The target is the molybdopterin synthase sulfur carrier subunit from Eubacteriales: MAMVRYHGRLAELTGCREESLEGTNVTRVLDQIKKRHGSEAARLAKRSHIIVDKRSAGAEKGFRTPVGTDSMVEFIPVCGGG

The starting binder is an antibody Fv: VH: QVQLVQSGAEVKKPGSSVKVSCKASGGSISKFNLSWVRQAPGQGLEWMGWIKPAPGTTWYAQKFQGRVIITADESSNTAYMELNSLKSEDTAVYYCAKFGPFGISGSDSSGIESSFIWGQGTMVTVSS VL: DIVLTQTPLSLPVSLGDQASISCRSSQSLLDSDGNNYLHWYLQKPGQSPKLLIYKASNRASGVPDRFSGSGSGTDFTLKISRVEAEDLGVYFCSQHYSFPPYTFGAGTKLELK

Binder residues are marked HC (heavy chain) or LC (light chain) and numbered sequentially along each; unmarked residues belong to the target. The heavy chain meets helical residues E12 to T14, R36 and H37. Both chains reach the loop from G15 to R17, and the light chain also contacts R5, H7 and G8. Every structure and binding outcome here is computed, and none is measured.

Is a colleague right to expect HC S105I + LC Y37R to bind more poorly than the start? No, it is predicted to bind more strongly, and both edits carry forward. LC R37 keeps the tyrosine's contact with G8 and adds a salt bridge to E12, despite lying near the like-charged R17. HC I105 grazes E40, where serine had no steady contact. The salt bridge is a plausible cause, though neither edit is tested alone.

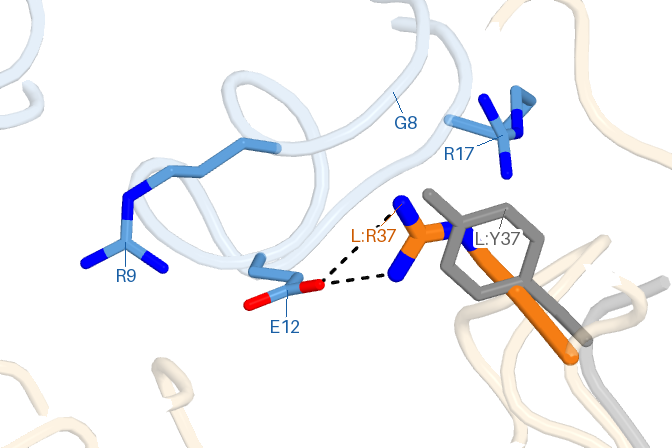
LC Y37R beside G8, E12 and R17, with the old side chain gray, the new one orange and target residues blue. These views use one predicted model apiece and draw its polar contacts as dashes; the description keeps to bonds found in a majority of the models.

Is the HC P101W candidate a stronger binder than the best design so far? No, it is predicted to be far weaker. Proline rests against L13, whereas tryptophan lies against E12 and hydrogen-bonds to it. That bond may not repay the loss of a compact ring that stiffens CDR-H3.

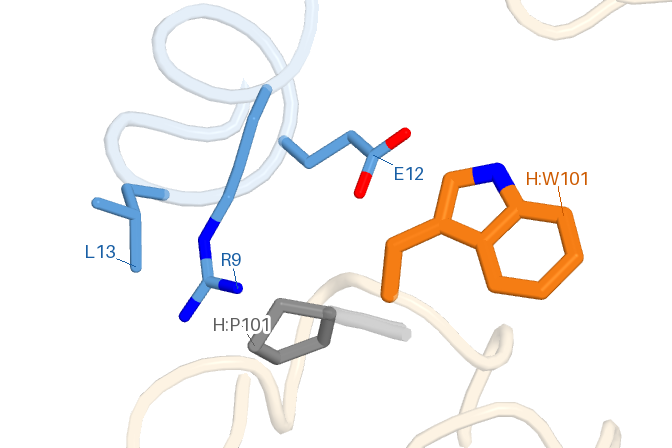
HC P101W with R9, E12 and L13.

What is the binding outcome of HC T57R + LC F99S? A large predicted reduction, with no reliable placement of the binder. HC T57 normally hydrogen-bonds to the R36 backbone, while LC F99 covers A11, G15 and C16. Arginine might repel R36, and serine probably gives up the ring's packing.

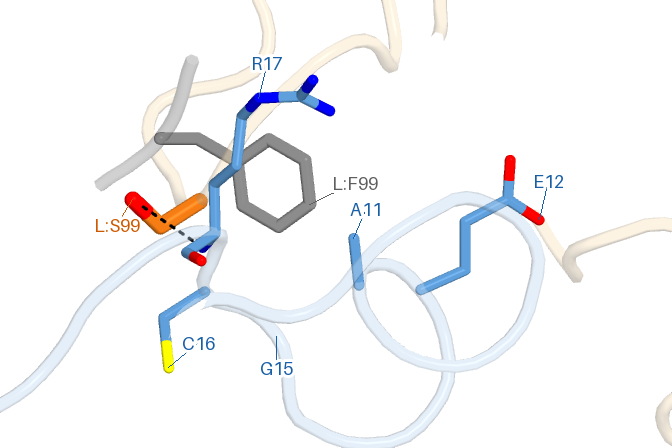
LC F99S with A11, G15, C16 and R17.

What is the predicted effect of LC S32A + LC D33T on binding? Negative, and strongly so; the complex becomes uncertain. Alanine lacks the hydroxyl of LC S32, which hydrogen-bonds to H7. LC D33 only brushes G8 and R9, but its charge may complement that arginine. Either loss could matter.

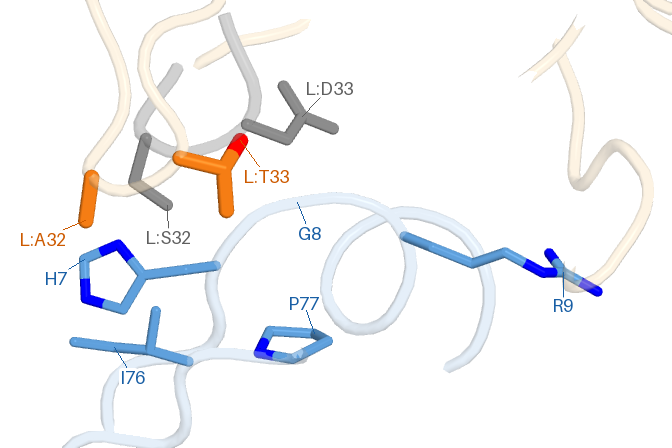
LC S32A + LC D33T with H7, G8 and R9.

Does HC F102Q + LC D31K bind more poorly than the best design so far, as a colleague suspects? Yes, far more poorly in the prediction, which finds no dependable arrangement. LC D31 bonds to the G8 backbone and forms a salt bridge with R17, which lysine would likely repel. HC F102 bonds to R9 and E12 through its own backbone, so glutamine's effect is harder to judge.

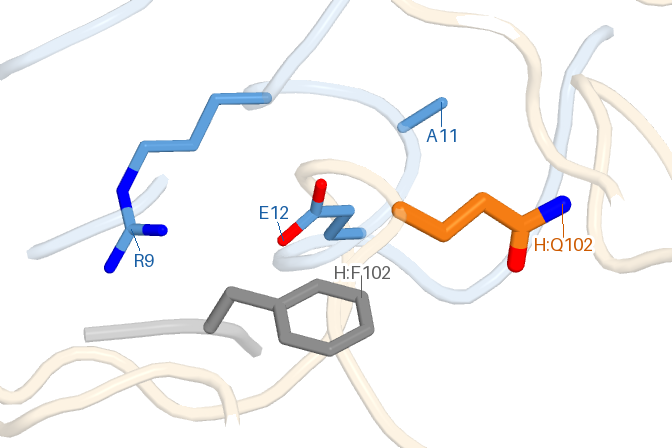
HC F102Q, laid onto the earlier design's pose, with R9, A11 and E12.

Is the HC W50S candidate a stronger binder? No, its modelled binding is much weaker. Tryptophan lies against G15 and hydrogen-bonds to its backbone; serine makes no lasting contact. HC W59 trades E19 for G15, and LC Y97 loses its bond to R5. Glycine leaves the target backbone exposed, and a large ring seems suited to reaching it.

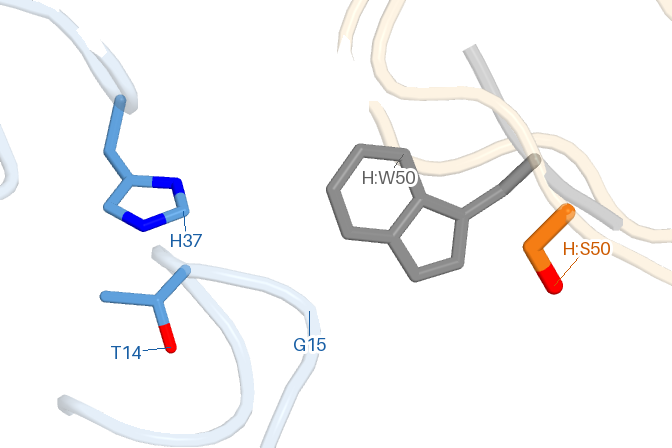
HC W50S with T14, G15 and H37.

What happens to binding with HC T58M + LC R37S? A steep predicted drop, leaving the binder's position unresolved. HC T58 only skims R36, whereas LC R37 sits against G8 and pairs with E12. Serine cannot form that salt bridge, a likely cost, though methionine may contribute.

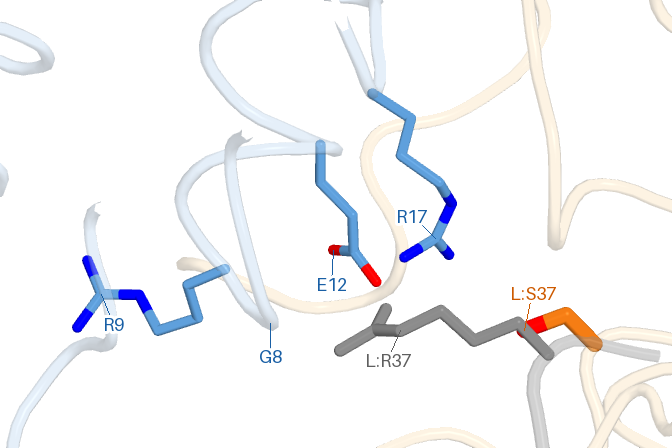
LC R37S with G8, E12 and R17.

How is LC Y97E + LC F99P expected to affect binding? Negatively, by a wide margin, and no convincing complex emerges. Both original residues hold R17 through backbone hydrogen bonds, and LC Y97 also bonds to R5. The edits remove two aromatic rings, and proline, lacking a backbone NH, may disrupt the pairing with R17.

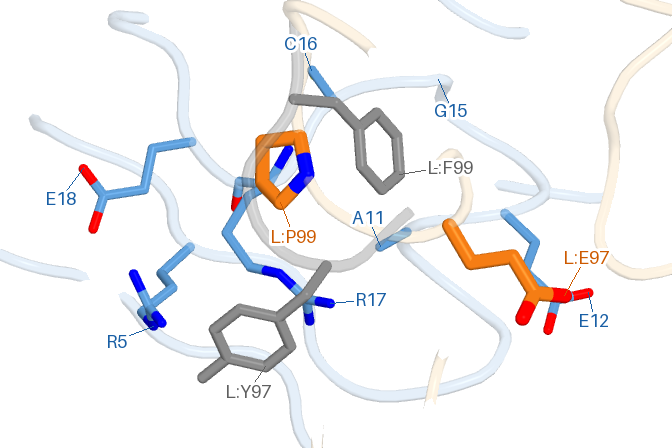
LC Y97E + LC F99P, overlaid on the earlier design's pose, with R5, C16 and R17.

A colleague thinks LC S32Y + LC Y97E weakens binding; is that so? Yes, it is computed to be much weaker. LC Y32 touches H7 and I76 but lacks serine's hydrogen bond. LC E97 lies against the like-charged E12 instead of R5 and R17. The binder shifts and HC W50 loses G15, perhaps through repulsion, added bulk or both.

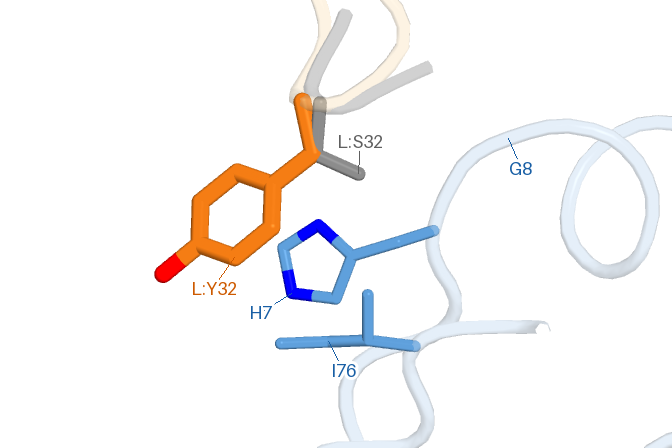
LC S32Y with H7, G8 and I76.

Does HC N33F + LC Y97L make a stronger binder? No, a far weaker one is predicted, with no trustworthy orientation. HC N33 lightly touches T14 and G15, where phenylalanine might crowd its neighbours. Leucine's side chain cannot reproduce the hydrogen bond from LC Y97 to R5. This candidate does not separate the two effects.

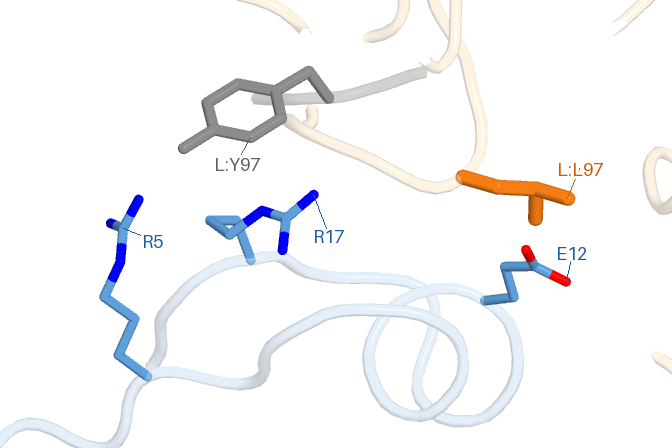
LC Y97L, placed on the earlier design's pose, with R5, E12 and R17.

What is the binding outcome of HC P55L? A predicted improvement, so the edit joins the best design so far. Proline contacts R36 and H37, while leucine contacts only H37. Leucine may fit the histidine better or relax CDR-H2, but the contacts alone do not explain the gain.

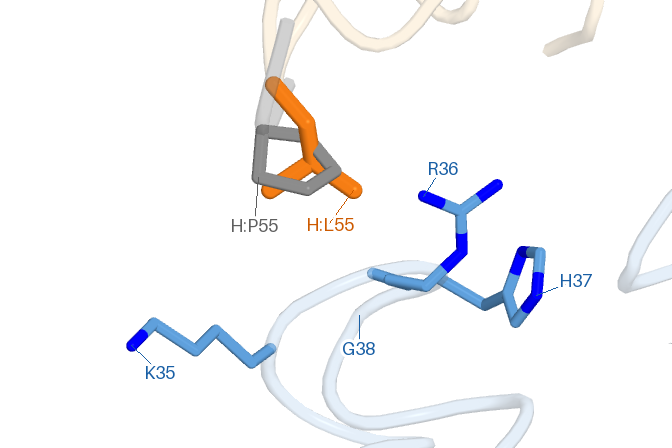
HC P55L with R36 and H37.

What verdict describes the modelled effect of HC K52H + HC I104P on binding? Negative, heavily so, with the docking left in doubt. HC K52 hydrogen-bonds to the L13 and T14 backbones and leans on H37; histidine may be too short for this. HC I104 scarcely meets R9, but proline could reshape its loop.

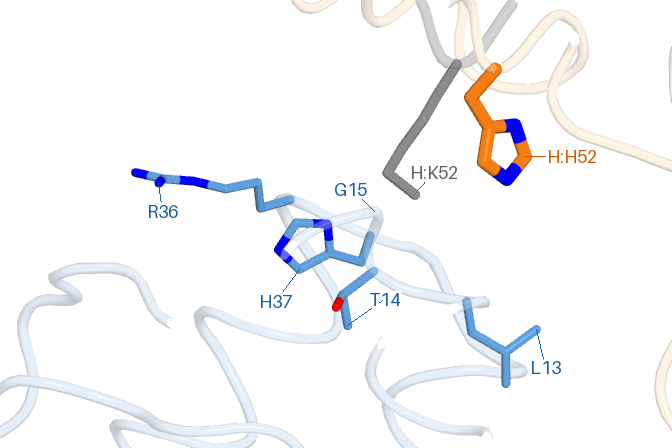
HC K52H with L13, T14 and H37.

Would a colleague be correct that HC N33S + HC P101R binds more poorly? Yes, predicted binding falls sharply. Serine loses asparagine's faint contacts, and arginine merely grazes E12 where proline nestled against E12 and L13. HC F102 also loses its backbone bonds to R9 and E12, suggesting a disturbed CDR-H3.

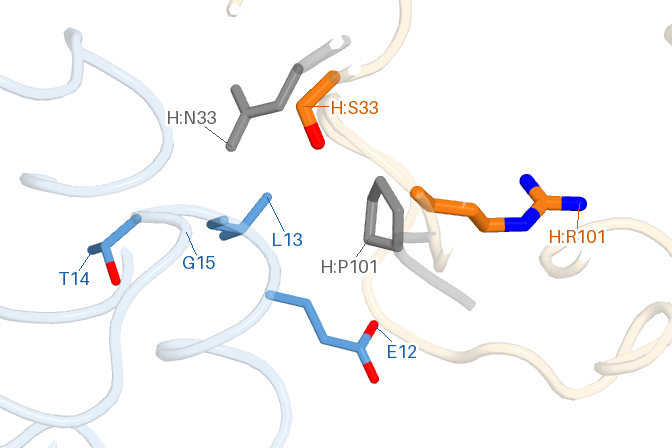
HC N33S + HC P101R with E12, L13, T14 and G15.

Is HC W50Q + LC H96G a stronger binder? No, it is expected to be much weaker. Glutamine can donate hydrogen bonds, yet keeps none of tryptophan's hold on G15, and glycine drops histidine's marginal contact with R17. The binder moves, breaking the bonds from HC K52 to T14 and HC T57 to R36. Ring size may again matter, though glycine could also loosen CDR-L3.

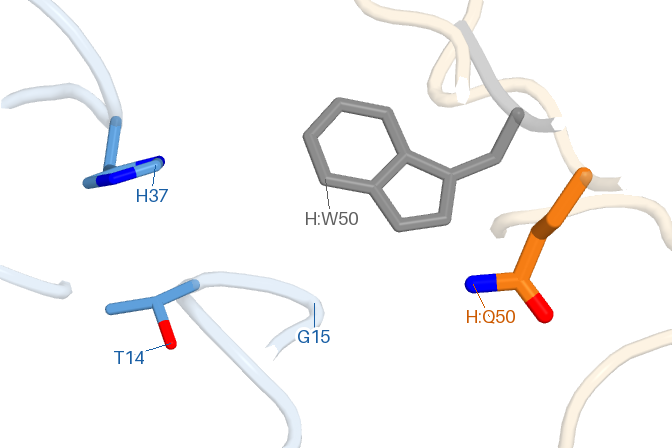
HC W50Q with T14, G15 and H37.

What does HC N33F alone do to binding? It brings a large predicted reduction. Phenylalanine presses on T14 and G15, which asparagine only brushed, but HC K52 loses H37, HC P101 loses L13 and HC F102 loses its bond to R9. The ring appears to gain contact at its neighbours' expense.

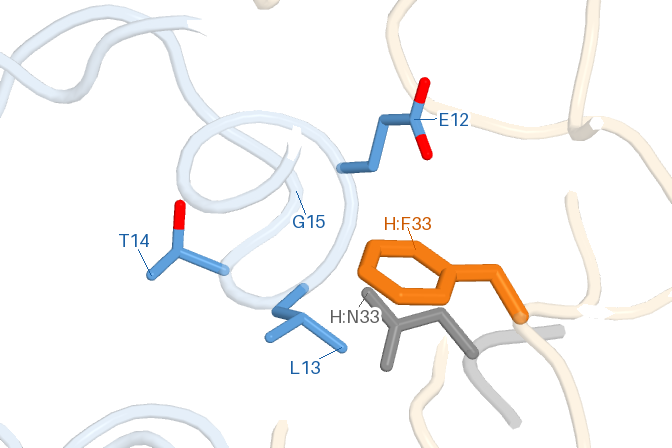
HC N33F with L13, T14 and G15.

The best design overall, predicted to bind far better than the start, carries HC P55L + HC S105I + LC Y37R: VH: QVQLVQSGAEVKKPGSSVKVSCKASGGSISKFNLSWVRQAPGQGLEWMGWIKPALGTTWYAQKFQGRVIITADESSNTAYMELNSLKSEDTAVYYCAKFGPFGIIGSDSSGIESSFIWGQGTMVTVSS VL: DIVLTQTPLSLPVSLGDQASISCRSSQSLLDSDGNNRLHWYLQKPGQSPKLLIYKASNRASGVPDRFSGSGSGTDFTLKISRVEAEDLGVYFCSQHYSFPPYTFGAGTKLELK

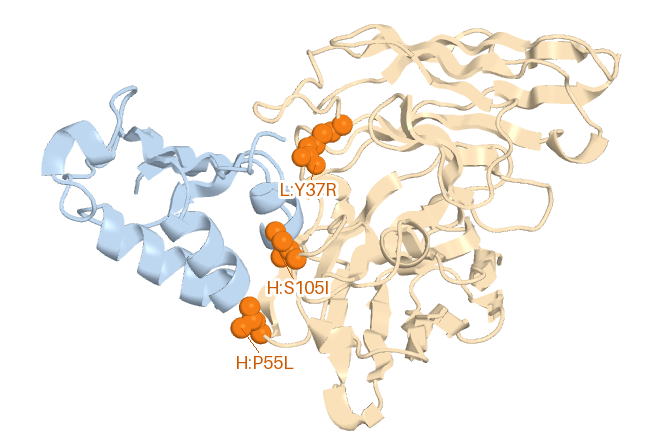
The final complex, with the target pale blue, the binder pale orange and side chains that differ from the start as orange spheres.

The predictions favor aromatic side chains around the G15 to R17 loop, at HC W50, LC Y97 and LC F99, alongside the untested HC W59. They also favor keeping the hydrogen-bonding HC K52, HC T57 and LC S32, a compact HC P101 beside the bonding backbone of HC F102, and complementary charges: LC D31 for R17 and LC R37 for E12. Hydrophobic HC L55 suits H37, and HC I105 ends up against R9, though its own contribution is unknown.

The clearest things to avoid are shrinking HC W50 and adding bulk at HC N33 or HC P101. Paired edits also caution against reversing the charge of LC D31 or removing the CDR-L3 rings. On this surface, a new contact is unlikely to help if it displaces established ones.